Side-chain substitutions in a nanobody against peptide deformylase

The target was peptide deformylase from Actinomarinicola tropica: MLPAPVLSTRAEEVTAFGAESRALADDLLDTMRASAHSVGIAAPQIGVGLRAFALDVTGHKKADSCHGEVVLFNPEVVLATGRDVGREGCMSVPDLTGDVARRTHVVVRGLDPDGVERVLECNAFEARAVQHEIDHLDGHLFLDRVVAADRVFPRRVYR

The starting nanobody, numbered sequentially along its chain, was: EVQLVESGGGLVQAGDSLRLSCTASGRLSRLDIIAWFRQAPGKEREFVSVIAVGFSLADYADSVRGRFSISADSAKNTVYLQMNSLKPEDTAVYYCAVPKGPNSDRYEREDFYGHWGQGTQVTVSS

Backbone model:
């Protein structure tokens, strides 16, 4: 419940790709798949202070772009445009949601678990999700970005 | 290090069009961003447009939206600014620029850019 120090610290870049990076990717994917409602997870959320996240927005009603199941290392926003406010929550803050402004179109690049370059052009919900996960790598939670203090809400159960 | 050269400026009448070019020395990656700024006499430099080279993603200042169009030709290491329906208020020196480092989502801010061209003068007479 209390944020671990790793969640409030900028994560470090991954410099070597092999068995260890593949194992981290597997751990991220396993954690994401085990959650019924999670579309993404960042390494700091599983206690690892490295710049990696997993994401899969497949089937989400608000998704437009969708790259399927992706693990991205050392992600870097190339350009982000547009603005929209939307409700966010995450596993690390289980009791709260909030209204967060995000960019609606994002080009992000990074490396896959084998160190091969990936470039993702994301919009709508996928763009929101990617920015949410990159925030974790920078030591931020969605609560740091809510549009106003009175736009933080108790979490509701959605079906 | 990237060096940037602008060209295509000149004296035109209100309502005319011009196309500016920004040619980079060295390789443009399809992932680089290039921005245009302009500076009128006695004013601070202001954002005009930005493009992610290799993608269709671009943005514009409100004052030029709908009149200006930014594009890139990666094979020629060149970014273009097509300026239509020019107004006297568009009179300025136009500069292209690249960010100090990777990944700026604050692309409208002058202080995120570290490499600037020398500029090309655009003058729009009424």
């Amino acid at each position: 419940m209390l944020p671990a120090p790793v969640l409030s610290t900028r994560a470090e870049e991954v410099t070597a790709f092999g068995a260890e990076s593949r194992a981290l990717a597997d751990d991220l994917l396993d954690t994401m798949r085990a959650s019924a409602h999670s579309v993404g997870i960042a390494a700091p959320q599983i206690g690892v202070g490295l710049r990696a996240f997993a994401l899969d927005v497949t089937g989400h009603k608000k998704a437009d772009s969708c790259h399927g199941e992706v693990v991205l290392f050392n992600p870097e926003v190339v350009l982000a445009t547009g603005r929209d406010v939307g409700r966010e929550g995450c596993m690390s803050v289980p009791d709260l949601t909030g209204d967060v402004a995000r960019r609606t179109h994002v080009v992000v690049r990074g490396l896959d678990p084998d160190g091969v370059e990936r470039v993702l052009e994301c919009n709508a919900f996928e763009a929101r999700a990617v920015q949410h996960e990159i925030d974790h790598l920078d030591g931020h939670l969605f609560l740091d970005r809510v549009v106003a203090a009175d736009r933080v809400f108790p979490r509701r159960v959605y079906r | 290090e990237v060096q940037l050269v602008e060209s295509g400026g000149g004296l035109v009448q209100a309502g005319d069009s011009l196309r500016l070019s920004c040619t980079a020395s060295g390789r443009l990656s399809r992932l680089d961003i290039i921005a245009w700024f302009r500076q009128a006499p006695g004013k601070e430099r202001e954002f005009v447009s930005v493009i992610a080279v290799g993608f269709s993603l671009a943005d514009y200042a409100d004052s030029v939206r709908g009149r200006f169009s930014i594009s890139a030709d990666s094979a020629k290491n060149t970014v273009y600014l097509q300026m239509n329906s020019l107004k006297p208020e568009d009179t300025a020196v136009y500069y292209c620029a690249v960010p100090k480092g990777p990944n700026s989502d604050r692309y409208e801010r002058e202080d995120f850019y570290g490499h600037w061209g020398q500029g090309t003068q655009v003058t729009v007479s009424s």

All structures and binding effects described here were predicted by computation rather than measured.

The first variant combined S56→T and L57→V in the binder's CDR2. S56 had only grazed target E121, while L57 lay against target L79, T81, H105 and V107. In terms of predicted binding, the pair made the binder superior to the starting design, and this variant became the template. V57 kept the leucine's contacts, both new residues hydrogen-bonded to E121 through their backbones, and the T56 side chain bonded to it too. Threonine and valine favor extended backbones, which may have aligned this segment with the target strand.

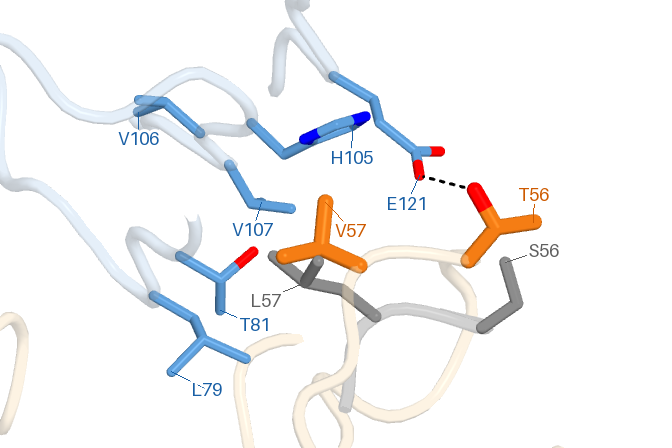
S56→T and L57→V near target L79, T81, H105, V107 and E121, with old side chains gray, new ones orange and target residues blue. Here and below, any dashes link polar atoms that lie close in one sampled model; only those that persist from model to model count as bonds in the text.

Next came I33→W in CDR1 and Y107→F in CDR3. I33 had rested on target V78 and L79, and Y107 on target L79 and T81. The variant's predicted affinity decreased, and the template stayed. Both new residues touched the same partners as before, so the contacts did not explain the decline. Tryptophan's bulk or the missing tyrosine hydroxyl could have been responsible.

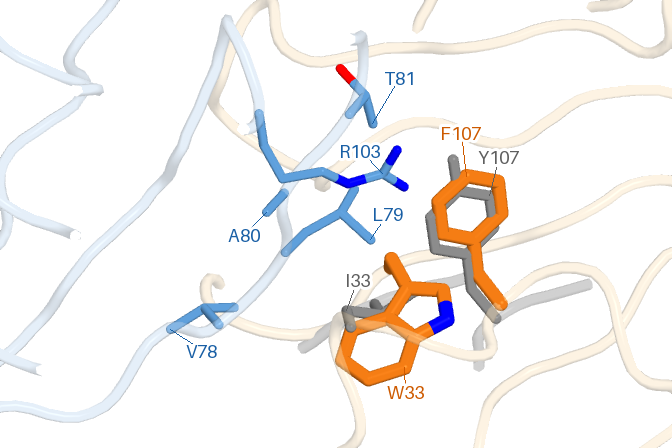
I33→W and Y107→F with target V78, L79, A80, T81 and R103.

I33→L was then paired with A52→S in CDR2, changing two residues that met target L79. One would expect this variant to bind far more weakly than the template, and it was dropped. No reliable bound structure emerged. Serine may have been too polar beside a leucine, or the shifted branch at position 33 may have fitted poorly.

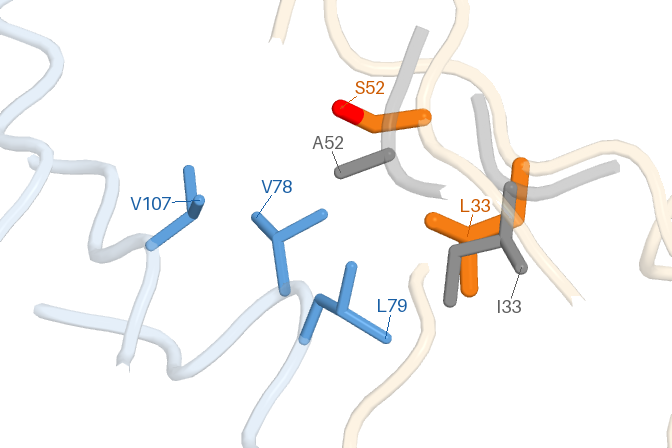
I33→L and A52→S near target V78, L79 and V107.

The following variant carried D59→T in CDR2 and S104→N in CDR3, whose original residues contacted target T81 and V77, respectively. For predicted binding, these substitutions left the binder far inferior to the template, which was retained. T59 still met T81, but N104 scarcely reached V77, and binder V57 lost its backbone hydrogen bond to target E121. A loss away from either substitution suggested that the binder had shifted.

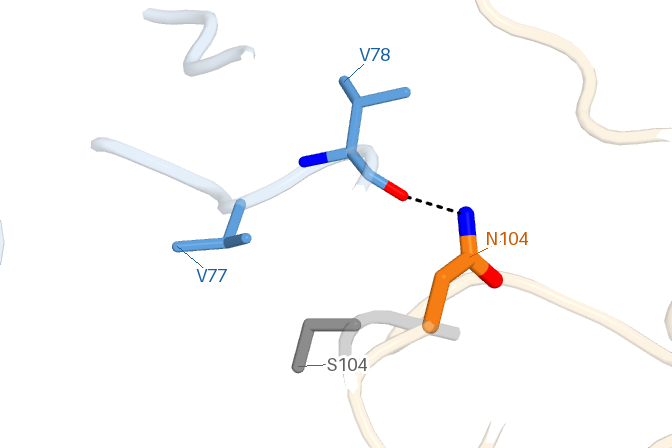
S104→N beside target V77 and V78.

L31→K in CDR1 and A52→E introduced opposite charges. L31 had lain against target V78, R109 and V119, and A52 against target L79. Computed affinity fell sharply, and neither substitution was kept. The complex could not be modelled with confidence. Lysine near R109 might have been repelled, and glutamate against L79 would probably have given up water without finding a compensating partner.

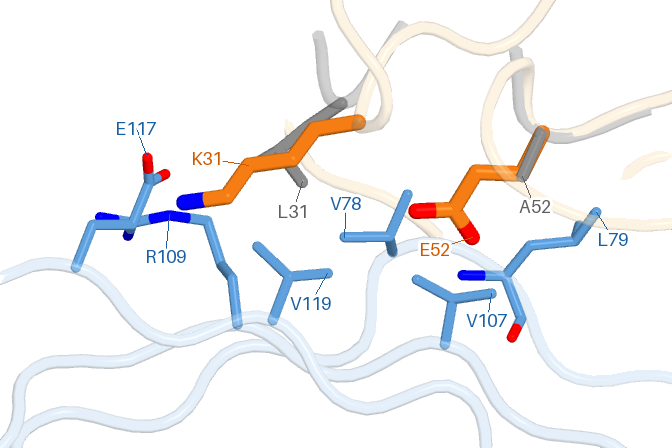
L31→K and A52→E, laid onto the template's pose, with target V78, L79, V107, R109, E117 and V119.

In another variant, V57→W accompanied Y107→V. Both old residues touched target L79 and T81, and V57 also met target H105, V107 and E121. Much weaker binding would be expected of this variant than of the template, so it was set aside. Its position on the target was uncertain. Tryptophan could have crowded the CDR2 contact, while valine may have been too short to replace the tyrosine ring.

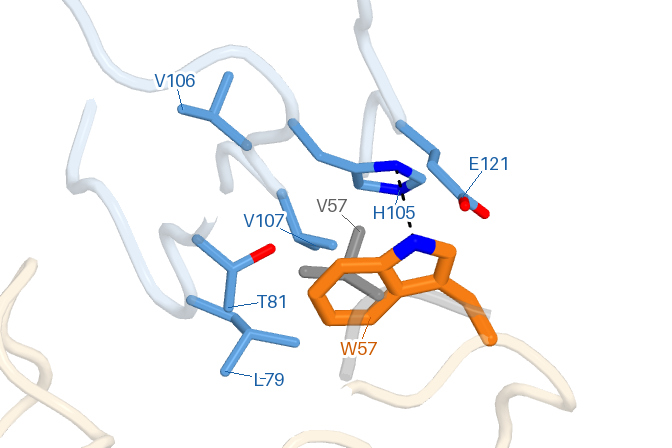
V57→W among target L79, T81, H105, V106, V107 and E121.

I33→V shortened the side chain resting on target V78 and L79, and came with P99→S at a CDR3 position that had no consistent target contact. Together they made the binder superior to the template in predicted binding, and both were carried forward. V33 kept both partners, S99 stayed clear of the target, and binder A58 gained a backbone hydrogen bond to target T81. A smaller residue at 33 or a freer loop may have let the binder settle closer.

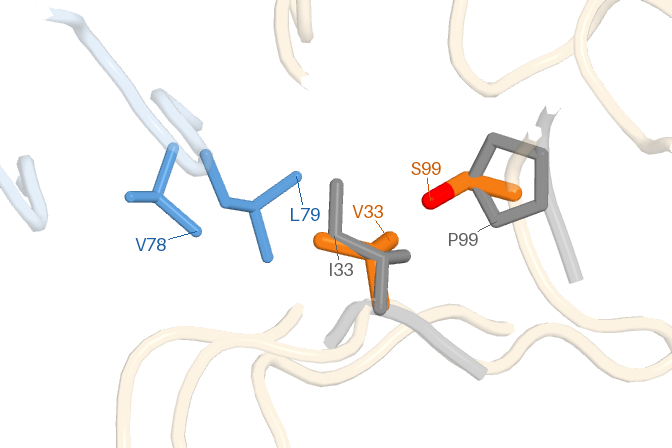
I33→V and P99→S with target V78 and L79.

L31→D was tested with F55→Y in CDR2. L31 had contacted target R109 and V119, and F55 target V107, V119 and E121. The variant's modelled affinity decreased greatly, leaving the template in place. Y55 kept the ring's contacts and D31 formed a salt bridge with R109, but both D31 and binder R30 lost touch with V119. An exposed salt bridge may have been poor compensation for nonpolar contact, although the added hydroxyl could also have been costly.

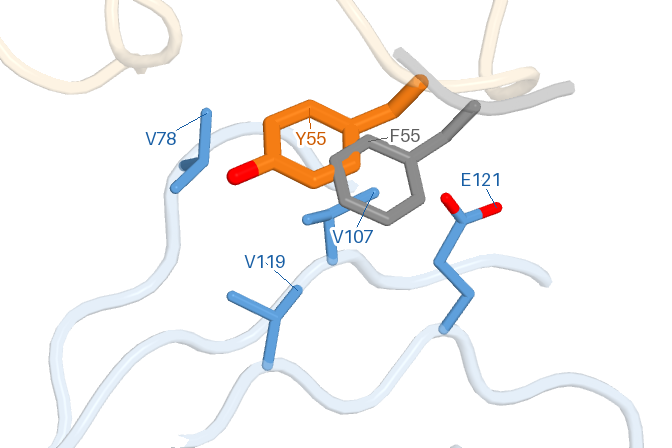
F55→Y near target V78, V107, V119 and E121.

The next pair was A58→K in CDR2 and S104→G. In this template, the backbone of A58 hydrogen-bonded to target T81, while S104 touched target L79 and bonded to its backbone. One would expect this variant to bind more tightly, and it became the new template. K58 only brushed T81, but G104 made backbone-to-backbone hydrogen bonds with target V77 and A80, and the backbone of binder D105 bonded to target R103. Glycine plausibly let the loop approach the strand closely, though its effect was not separated from the lysine's.

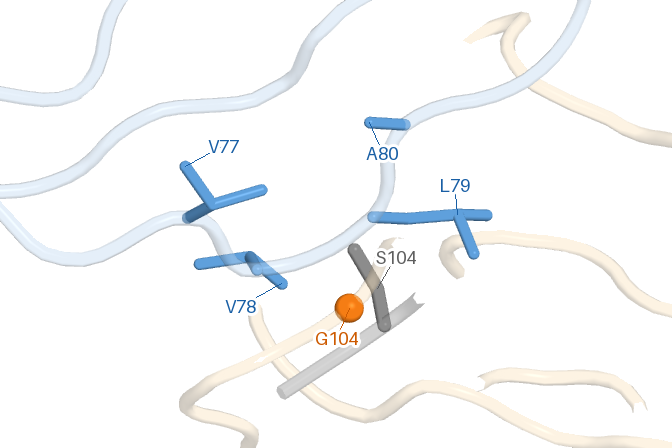
S104→G alongside target V77, V78, L79 and A80.

V57→A and Y107→F each trimmed a side chain. V57 had reached target L79, T81, H105, V107 and E121, and Y107 now covered target L79, A80 and T81. In predicted binding the variant was on par with the template, which remained unchanged. A57 retained only the H105 contact and the backbone bond to E121, and F107 kept L79 and T81. The backbone bond and the ring thus seemed to matter more than the atoms removed. This also pointed to tryptophan as the likelier burden in the earlier I33→W variant.

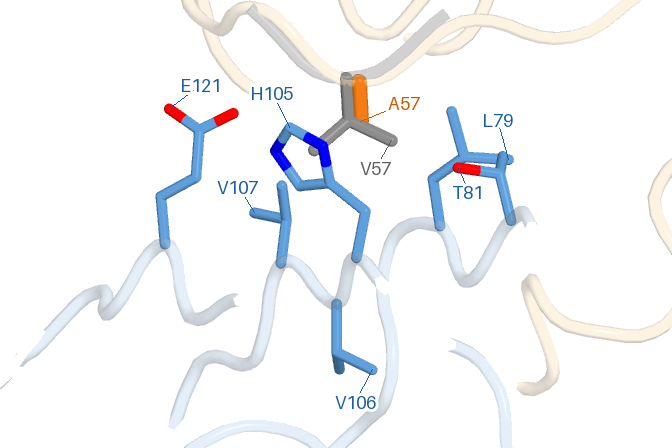
V57→A with target L79, T81, H105, V106, V107 and E121.

A52→R was combined with P102→V in CDR3, replacing residues that touched target L79 and E76, respectively. Predicted affinity dropped steeply, and the variant was discarded. No dependable binding arrangement was found. Arginine was probably too large and polar for the alanine's place, as the earlier results with serine and glutamate would suggest, but losing proline could also have loosened the loop.

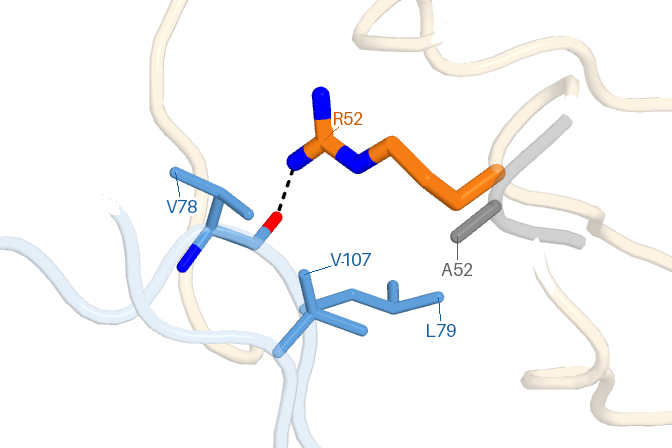
A52→R near target V78, L79 and V107.

L31→F came with G101→N in CDR3. L31 had rested on target R109 and V119, whereas G101 lay at the fringe of target V77 and V78. This variant would be expected to bind about as tightly as the template, and did not replace it. F31 additionally reached target V78 and E117, but binder R30 lost its V119 contact, and N101 made no lasting contact. Position 31 apparently accepted a larger nonpolar group, with gains and losses perhaps cancelling.

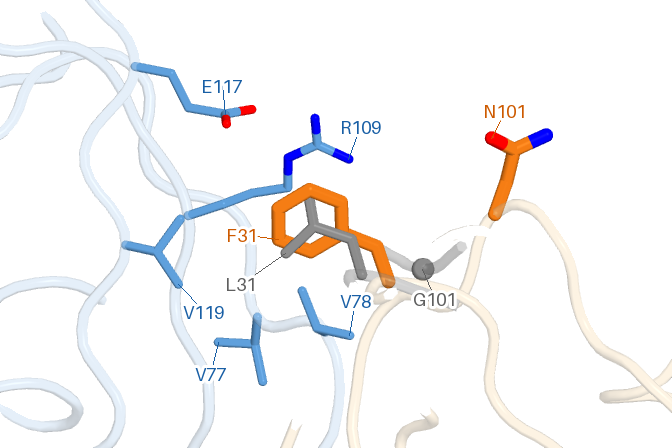
L31→F and G101→N with target V77, V78, R109, E117 and V119.

V57→L restored the starting leucine, alongside Y107→S. Both template residues lay on target L79 and T81, and V57 also bonded to target E121. The pair made the binder far inferior in computed binding, and the template stood. L57 packed broadly but lost E121, and S107 hardly reached L79. Backbone bonds from binder T56, G104 and D105 to target E121, A80 and R103, respectively, also disappeared. Removing the ring may have unseated CDR3, while leucine may have held CDR2 away from its strand.

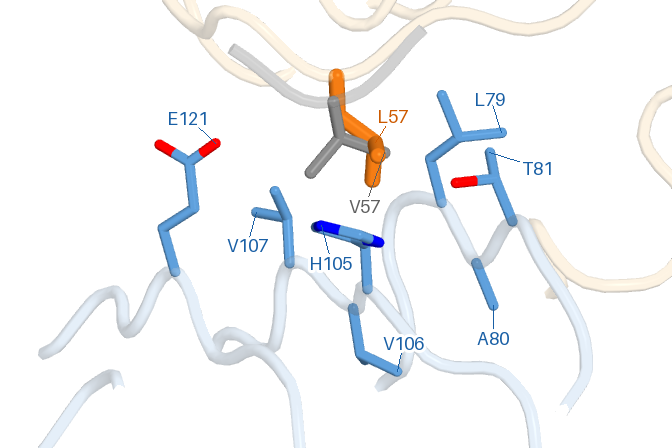
V57→L among target L79, A80, T81, H105, V106, V107 and E121.

V57→A then appeared with K58→R. V57 had its broad contact from target L79 to E121, while K58 merely skimmed target T81. The variant's predicted affinity was roughly maintained, and the template was kept. A57 again held H105 and the backbone bond to E121, and R58 was as peripheral as lysine. This supported the inference that position 57 needed little side chain.

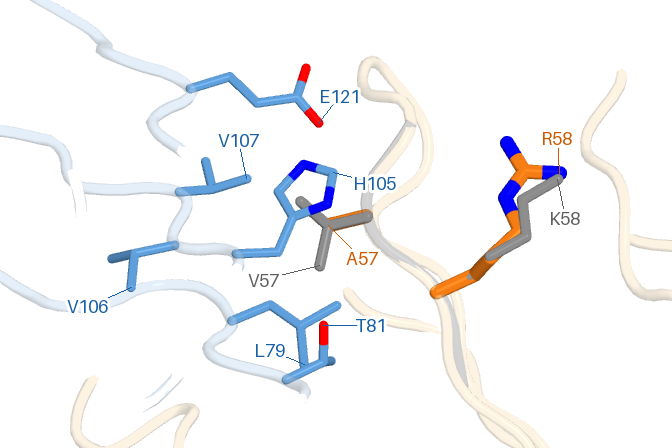
V57→A and K58→R with target L79, T81, H105, V106, V107 and E121.

V50→F and K58→E both altered CDR2, where V50 sat against target L79 and K58 just reached target T81. One would expect this variant to bind far more weakly than the template, and it was not adopted. F50 met T81 instead of L79, and E58 remained marginal. Binder D59 gained a hydrogen bond to T81, and binder P102 and N103 engaged target V78, but binder R30, V33 and A52 lost target V119, V78 and L79, respectively. The ring may have pried apart the nonpolar center, though the charge reversal could have contributed.

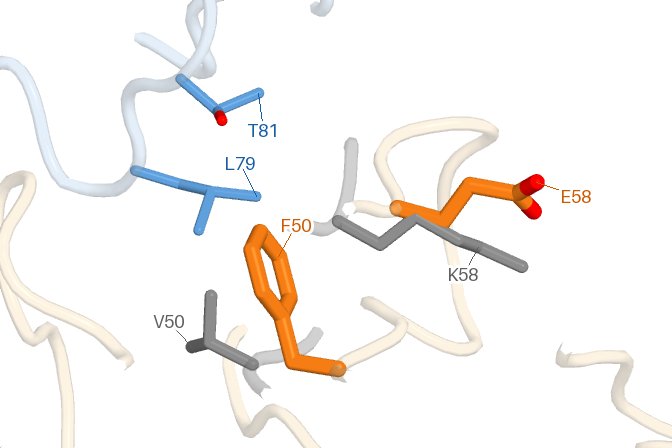
V50→F and K58→E beside target L79 and T81.

The best design overall carried I33→V, S56→T, L57→V, A58→K, P99→S and S104→G. It was predicted to bind far better than the starting nanobody, with a confidently modelled interface.

Its sequence was: EVQLVESGGGLVQAGDSLRLSCTASGRLSRLDVIAWFRQAPGKEREFVSVIAVGFTVKDYADSVRGRFSISADSAKNTVYLQMNSLKPEDTAVYYCAVSKGPNGDRYEREDFYGHWGQGTQVTVSS

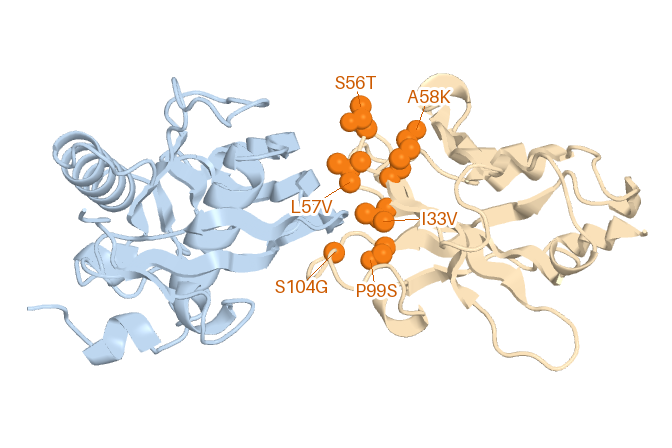
The final complex, with the target pale blue, the binder pale orange and side chains that differ from the start as orange spheres.

On this target, the predictions favored compact nonpolar residues around target V78 and L79, supplied by binder V33, V50 and A52, with an aromatic ring at binder position 107 over target L79 and T81. They also favored nonpolar residues at binder positions 31 and 55 against target V119. Backbone hydrogen bonds flanked this center: threonine at 56 and a small residue at 57 engaged target E121, while CDR3, with glycine at 104, engaged target V77, A80 and R103.

The predictions disfavored variants with bulky residues at binder positions 33, 50 or 57, polar or charged residues at 52, a charge at 31, or no ring at 107. Because every substitution was tested with a partner, these preferences were inferences from pairs.